The target is the Arm DNA-binding domain-containing protein from Clostridioides difficile.

Target sequence: MNIKSAFIRKRGEKFYVYVEYIEETTGKIKQKSYGSYEKKKDAEKHLIEIKSTINNNKFVAPKDMTFVERCYKYMDMNKNNWSPYTVTNTKSWVKNYIEPLFKNLKLTEVNPSSVQAFVNYNFNNSTFTSAKVRYSFLSSVIREAYRLREIHENSCDFVKLPHKENSSKIEIYNREEALLLIEKLNNSNIEIPIFLMLTSRFATGRSYWA

Starting minibinder sequence: MTPEKLKKAARLLKESNPDAAEAAQDILDEIEKGEYKNEKDLKEIADFLQALASFFNFSGDEEFLSLLS

A model of the two together, with the target as the first chain:
Amino acid sequence: MNIKSAFIRKRGEKFYVYVEYIEETTGKIKQKSYGSYEKKKDAEKHLIEIKSTINNNKFVAPKDMTFVERCYKYMDMNKNNWSPYTVTNTKSWVKNYIEPLFKNLKLTEVNPSSVQAFVNYNFNNSTFTSAKVRYSFLSSVIREAYRLREIHENSCDFVKLPHKENSSKIEIYNREEALLLIEKLNNSNIEIPIFLMLTSRFATGRSYWA
Amino acid sequence: MTPEKLKKAARLLKESNPDAAEAAQDILDEIEKGEYKNEKDLKEIADFLQALASFFNFSGDEEFLSLLS
């Protein structure tokens, strides 16, 4: 997200602190209020804090963007520097492997559990190299969002990747069955414990040779 | 392209970007173990290396590109 300015605007008897930014999905310039104050000096103090936060890379962009939207933003920002094959493949990966897992999850709600579930699903249902490269895409999106202070932690720092040398493919669910189950979990309020059980119970049967 | 060129490309990516190093090393290990059977597998490896380079802003490197062509 590109922040263009921060400023104070008097509206009626109050002073409002605004941030002006470029909305990535539309490319349009938007303004958002971050507080209102009866005295200008209080608004000025908040404005100084916002500018200091921006300078220290701690300012968080608007909170209603989904992780899937952020993935498409990342691709749009880079597509002219990527090969046609990479562009085509990443579009397919977002549609087929990311959207089903993260569809309505907000960027700020991405956590280690959701990333670990993505890892577990992809490494259990794809070749090791395919899963590794898809994870690299996912992690690059999250890392950029963290670097730009759109999120406060890099959830990928807390994720464990499978070992290659001990992997053998025993498929307990086919890909279609697993994607359908994950989609149903994303449509409910009890998704994380069930999702972890789905991914962890499969690992129990494989742990002695993984 | 050849397995030797792909190994050089993987090493170059590994050395140029610490964020890509683990994935690049995994691909390098796969090539070194001979875990490819035909030219289609080598093409897929090249495509994966190019994707990794793209995600980590390395895809414009002339030496890297020449190794994948």

All structures and binding outcomes described here are computed predictions, with no experimental measurement behind them.

## Round 1: A51N

For the A51N variant, predicted affinity falls relative to the starting design, which serves as the initial reference. Ala51, in binder helix 3, only grazes target Thr86, Trp93 and Val133. The variant cannot be placed reliably on the target, so its contacts are unknown. The larger, polar amide may be hard to accommodate among the present neighboring side chains.

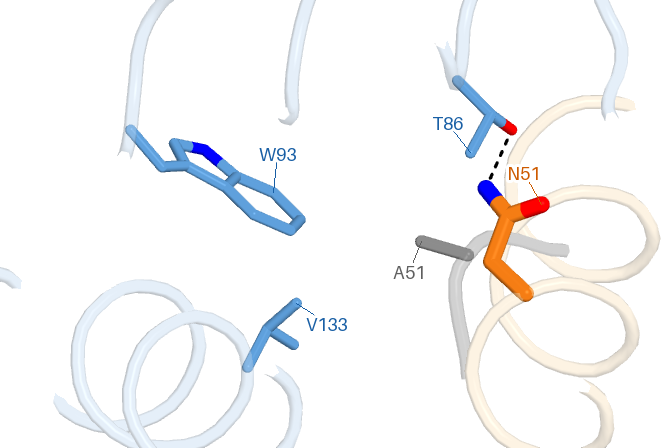
A51N with the old side chain in gray, the new one in orange, and target Thr86, Trp93 and Val133 in blue. In every panel, a dashed line is a polar contact in that particular model; some don't hold up in repeat predictions, and the text doesn't count them.

## Round 2: D26E

With D26E applied, binding is predicted to be reduced. Asp26 in binder helix 2 rests against target Phe128 and forms a salt bridge with target Lys132. Glutamate keeps the charge yet yields no dependable binding mode, which suggests that side-chain length matters here. Asp26 stays.

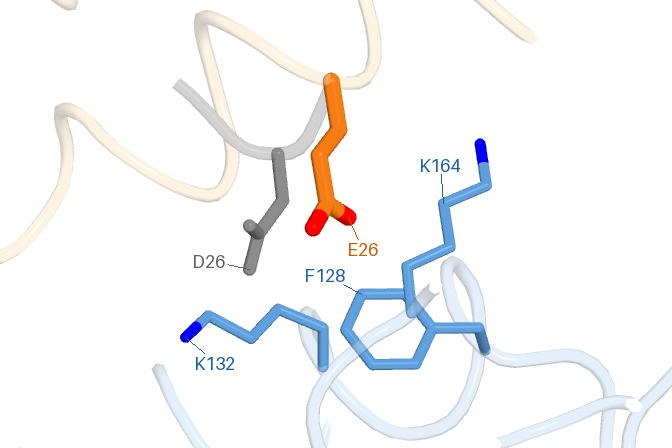
D26E beside target Phe128, Lys132 and Lys164.

## Round 3: I27W and F48I

The computed effect of I27W with F48I is strongly unfavorable for binding. In the reference, binder Ile27 (helix 2) and Phe48 (helix 3) both meet target Thr129, and Phe48 also covers target Ser130 and Val133. The variant's placement is uncertain. A bulky indole and a β-branched replacement for the ring could each distort this patch, and neither is kept.

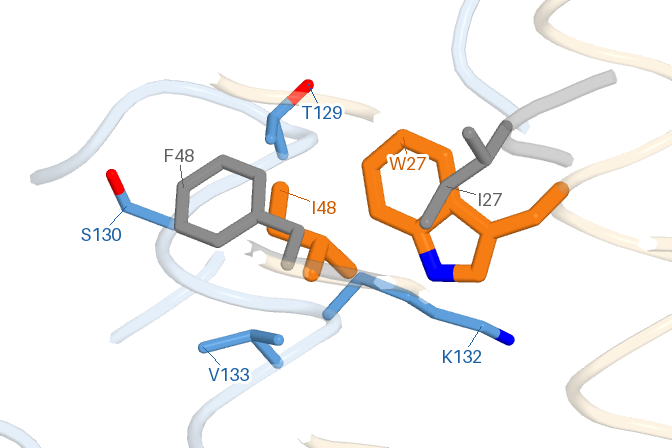
I27W and F48I with target Thr129, Ser130, Lys132 and Val133.

## Round 4: D47I

Variant D47I is predicted to be roughly affinity-preserving. Aspartate and isoleucine at this helix 3 position both lie against target Tyr85, so that contact apparently does not need a charge. Binder Ala51 gains packing against target Trp93 without clear benefit, and the reference is unchanged.

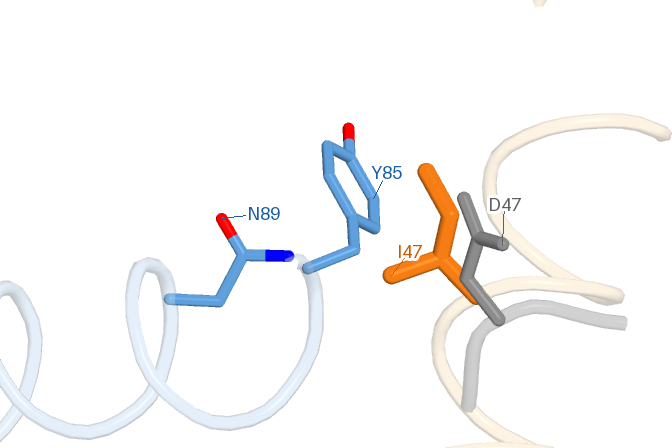
D47I near target Tyr85 and Asn89.

## Round 5: D26G and E30F

For the variant carrying D26G and E30F, predicted affinity falls sharply. These helix 2 substitutions remove the Asp26 side chain, which engages target Phe128 and Lys132, and the Glu30 carboxylate, which hydrogen-bonds to target Thr129. No reliable complex emerges. Lost polar contacts and the low helix propensity of glycine are plausible causes, but they cannot be separated. The pair is discarded.

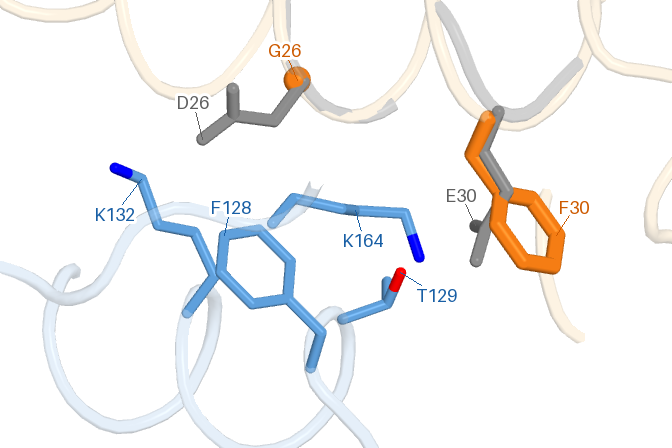
D26G and E30F overlaid on the earlier design's pose, with target Phe128, Thr129, Lys132 and Lys164.

## Round 6: I27V

With I27V applied, binding is expected to weaken. Binder Ile27 leans on target Thr129, whereas the valine variant has no well-defined position on the target. Valine is one carbon smaller and may fill this space less completely. Ile27 is retained.

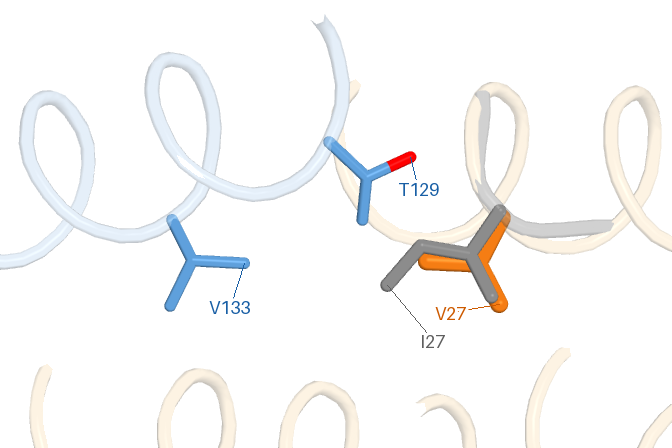
I27V superimposed on the earlier design's pose, with target Thr129 and Val133.

## Round 7: A23Q

The modelled effect of A23Q is unfavorable for binding. Ala23 in binder helix 2 sits against target Lys132, which also pairs with binder Glu22 and Asp26. Glutamine might crowd this arrangement, although the variant's structure is too uncertain to show it. The reference keeps alanine.

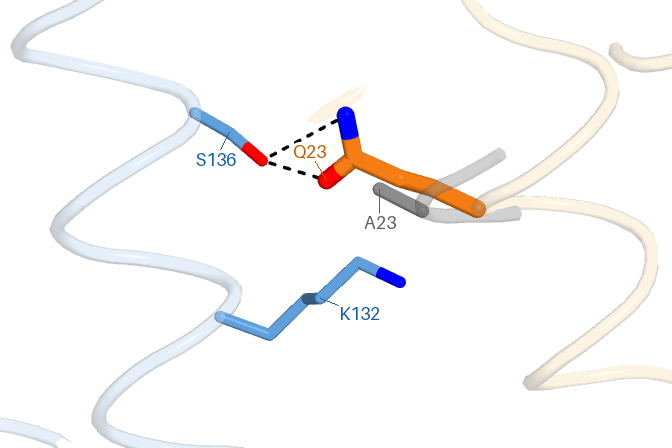
A23Q next to target Lys132 and Ser136.

## Round 8: F48L and S54A

The variant combining F48L and S54A is predicted to be affinity-enhancing and becomes the reference. In helix 3, Leu48 keeps the contacts of phenylalanine with target Thr129, Ser130 and Val133 and also reaches target Trp93. Ala54 gives up the serine's contact with target Thr86 but preserves the packing and backbone hydrogen bond with target Trp82. Elsewhere, binder Gln50 and Leu52 lose their packing against target Ser83 and Val133, respectively.

Leucine may fit between target Trp93 and Val133 better than a flat ring does, and alanine may stabilize the helix. Because the substitutions arrive together, neither can be credited alone.

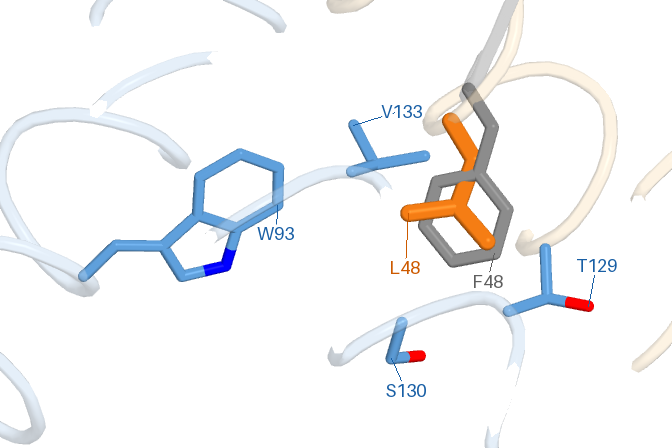
F48L among target Trp93, Thr129, Ser130 and Val133.

## Round 9: E35T

For the E35T variant, predicted affinity stays about level. Glu35, in a binder loop, forms a salt bridge with target Lys164, whereas threonine merely brushes target Trp209. The binder shifts, its Asp26 and Asp29 pair with Lys164, and its Glu30 loses the hydrogen bond to target Thr129. These exchanges may offset one another. The substitution is not adopted.

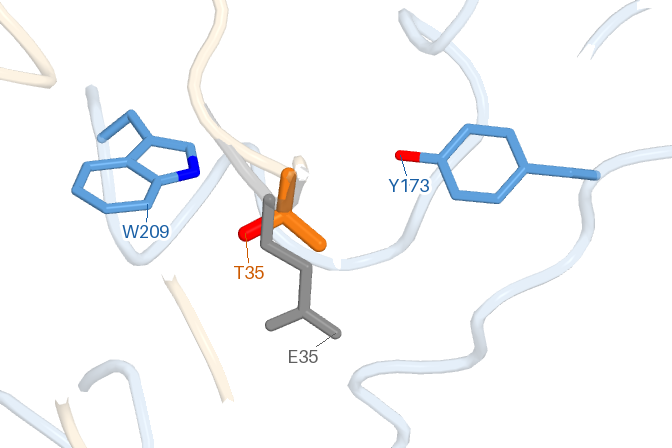
E35T with the old binder overlaid on the new pose, showing target Tyr173 and Trp209.

## Round 10: E22D and F55Y

With E22D and F55Y applied, predicted binding is enhanced, and both enter the reference. Asp22 in helix 2 keeps the salt bridge to target Lys132, though without the packing supplied by the longer glutamate. In helix 3, Tyr55 retains the ring contacts with target Trp82, Thr90, Trp93 and Phe137, loses that with Ser136, and adds a hydrogen bond to Thr90.

Tyrosine seems well suited to an aromatic pocket that also offers a threonine hydroxyl, but a contribution from E22D cannot be excluded.

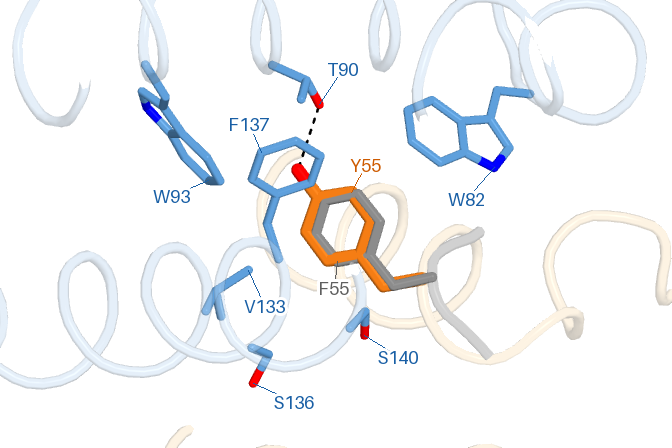
F55Y with target Trp82, Thr90, Trp93, Val133, Ser136, Phe137 and Ser140.

## Round 11: A51N and Y55M

The computed effect of A51N with Y55M is strongly unfavorable for binding. In the reference, binder Ala51 contacts target Trp93, and binder Tyr55 occupies the aromatic pocket while bonding to target Thr90. The variant has no trustworthy docked structure. Methionine offers neither a ring nor a hydroxyl, a plausible cost, but this round alone cannot apportion the loss. The reference stands.

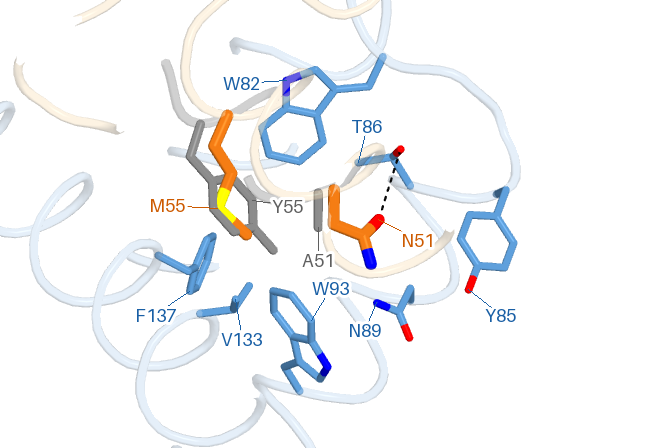
A51N and Y55M with target Trp82, Tyr85, Thr86, Asn89, Trp93, Val133 and Phe137.

## Round 12: K33E

Variant K33E is modelled as approximately affinity-preserving. Lys33 in binder helix 2 has no persistent contact with the target, while glutamate forms a salt bridge with target Lys164. An ion pair with a flexible loop lysine may barely repay the cost of desolvating and ordering the side chains. Lys33 remains.

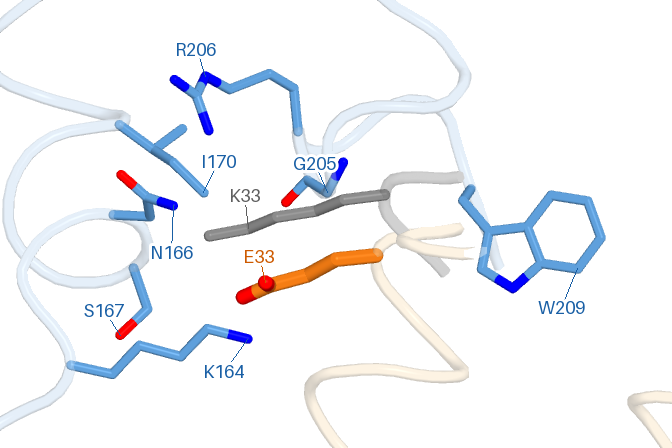
K33E with target residues including Lys164, Asn166, Ser167 and Ile170.

## Round 13: L48F and Y55F

For the variant carrying L48F and Y55F, predicted affinity falls. Restoring the starting phenylalanines costs binder position 48 its contact with target Trp93. Position 55 loses its hydrogen bond and packing with target Thr90 while regaining target Ser136. Added packing of binder Ala23 against target Lys132, and of binder Leu52 against target Val133, does not compensate.

Since Asp22 and Ala54 are still present, the comparison supports the value of Leu48 and Tyr55 as a pair, and both stay in the reference.

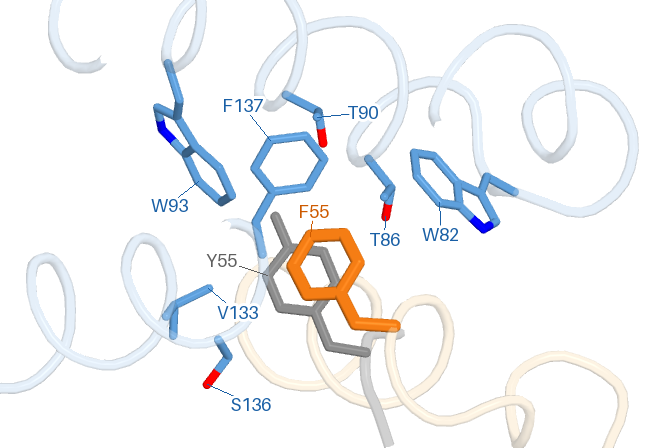
Y55F amid target Trp82, Thr86, Thr90, Trp93, Val133, Ser136 and Phe137.

## Round 14: E35D and L52F

With E35D and L52F applied, binding is predicted to be greatly reduced. The shorter Asp35 no longer holds target Lys164. In helix 3, Leu52 only skims target Val133 and Ser136, whereas Phe52 presses against both and against target Lys132. Meanwhile, binder Asp22 loses its salt bridge to Lys132, and binder Ile27 and Leu48 lose their packing with target Thr129 and Trp93, respectively.

The larger ring may wedge neighboring contacts apart. The tolerance of E35T in round 9 fits that reading, although L52F is not tested alone. Neither substitution is kept.

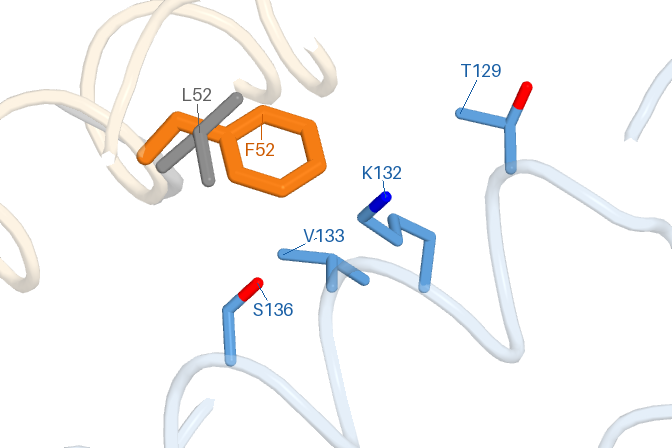
L52F beside target Thr129, Lys132, Val133 and Ser136.

## Round 15: A51N

The predicted effect of A51N is favorable for binding, and the variant becomes the reference. Where binder Ala51 touches target Trp93, Asn51 hydrogen-bonds to target Thr86 and Asn89 and lies against Thr86. Satisfying these polar groups apparently outweighs the loss of the hydrogen bond between binder Glu30 and target Thr129.

The same substitution lowers predicted affinity in round 1, so its value depends on the background. Some combination of E22D, F48L, S54A and F55Y presumably positions the amide to find its partners. The round 11 variant differs from this one only in having Met55, which implicates the removal of Tyr55 in that earlier loss.

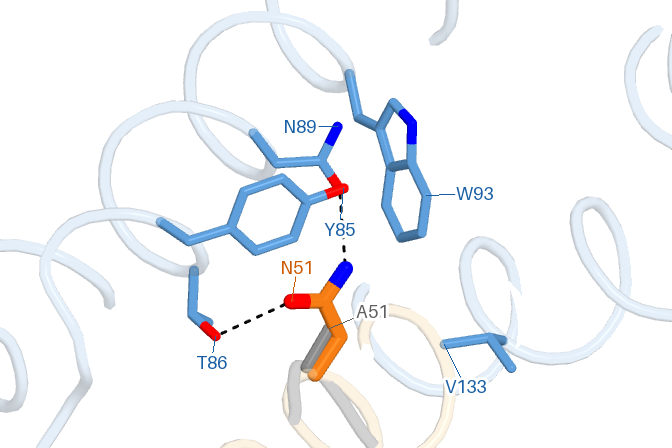
A51N with target Tyr85, Thr86, Asn89, Trp93 and Val133.

## Round 16: K33E

Variant K33E is predicted to be roughly affinity-preserving on the updated reference. Binder Lys33 makes only marginal contact with target Lys164, and glutamate converts this into a salt bridge. As in round 12, the added ion pair seems to be worth little, and it is not carried forward.

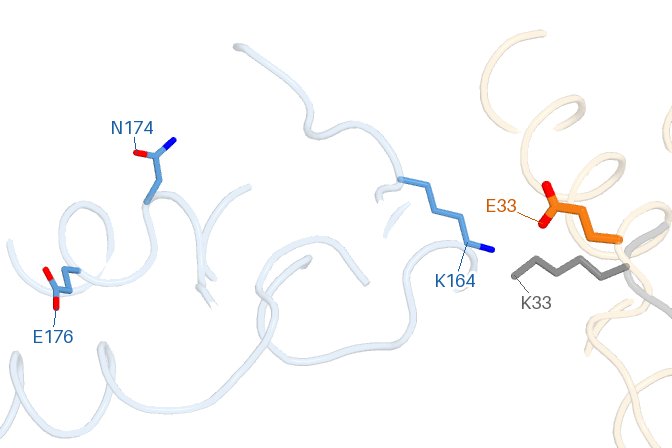
K33E with target Lys164, Asn174 and Glu176.

## Round 17: D29Y

For the D29Y variant, computed affinity stays essentially level. Asp29 in binder helix 2 just reaches target Lys164, and tyrosine finds no lasting partner. The position appears peripheral to the interface, and the reference keeps aspartate.

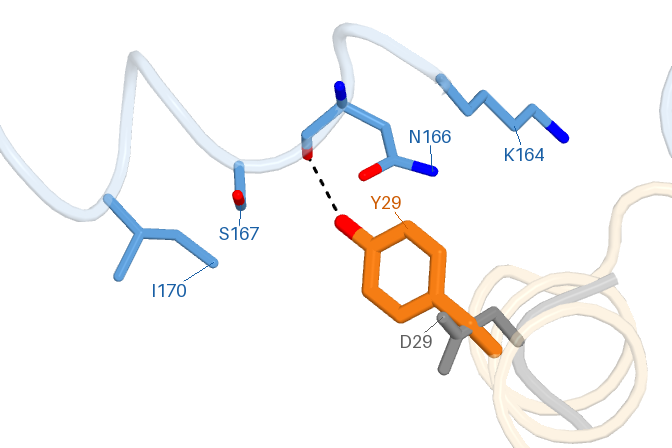
D29Y with target Lys164, Asn166, Ser167 and Ile170.

## Round 18: F56D

With F56D applied, binding is expected to be much reduced. Phe56 in binder helix 3 rests on target Ser136, whereas aspartate forms a salt bridge with target Arg143. Binder Glu30 also regains its hydrogen bond to target Thr129, and binder Glu35 pairs with target Lys164. These gains do not explain the outcome. Loss of hydrophobic surface or a less stable helix may be responsible. Phe56 is retained.

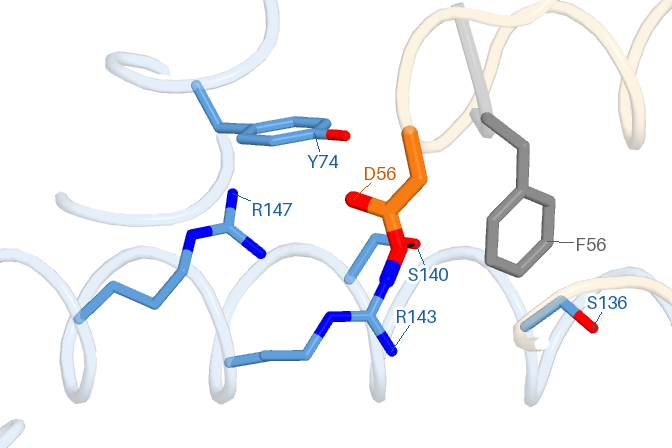
F56D with target Tyr74, Ser136, Ser140, Arg143 and Arg147.

## Final design

The best design overall is the reference established in round 15. It carries E22D, F48L, A51N, S54A and F55Y, is predicted to bind far better than the starting design, and has a confidently modelled interface.

Final sequence: MTPEKLKKAARLLKESNPDAADAAQDILDEIEKGEYKNEKDLKEIADLLQNLAAYFNFSGDEEFLSLLS

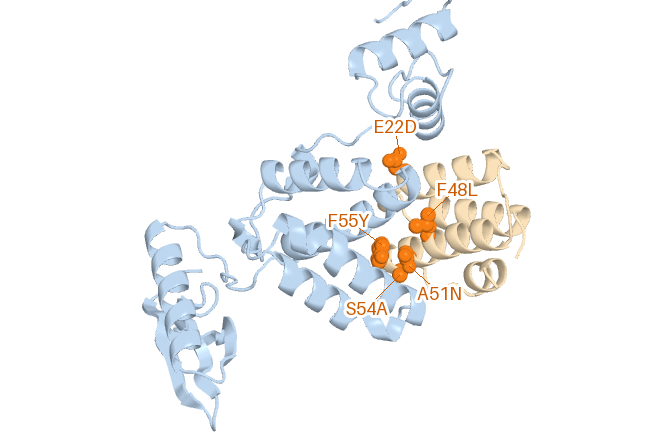
The whole final complex, with the target in pale blue, the binder in pale orange, and side chains that differ from the start as orange spheres.

## What the predictions favor

The predictions favor a binder whose helix 3 combines close hydrophobic fit with well-placed hydrogen bonds. Binder Leu48 spans target Trp93, Thr129, Ser130 and Val133, while binder Tyr55 sits among target Trp82, Trp93 and Phe137 and bonds to Thr90. Binder Asn51 adds bonds to target Thr86 and Asn89, but helps only in the later background, with Tyr55 present. On the binder, alanine suffices at position 54 because the bond to target Trp82 uses the backbone, and phenylalanine is strongly preferred to aspartate at position 56. Binder Gln50 and Ser59 add hydrogen bonds to target Ser83 and the Asn81 backbone, though neither position is varied.

On helix 2, the favored design brackets target Lys132 with the short acidic side chains of Asp22 and Asp26, keeps a small residue at position 23, and retains isoleucine at position 27. Binder positions 29, 33, 35 and 47 tolerate the single substitutions tried, with no clear predicted gain.

The predictions argue against lengthening binder Asp26, enlarging Ala23, shortening Ile27, or replacing Tyr55 with methionine. Extra bulk at positions 27 and 52 is also suspect, although it is seen only in paired substitutions. Additional salt bridges to target Lys164 bring little predicted benefit, and one to target Arg143 does not make up for losing the binder's Phe56.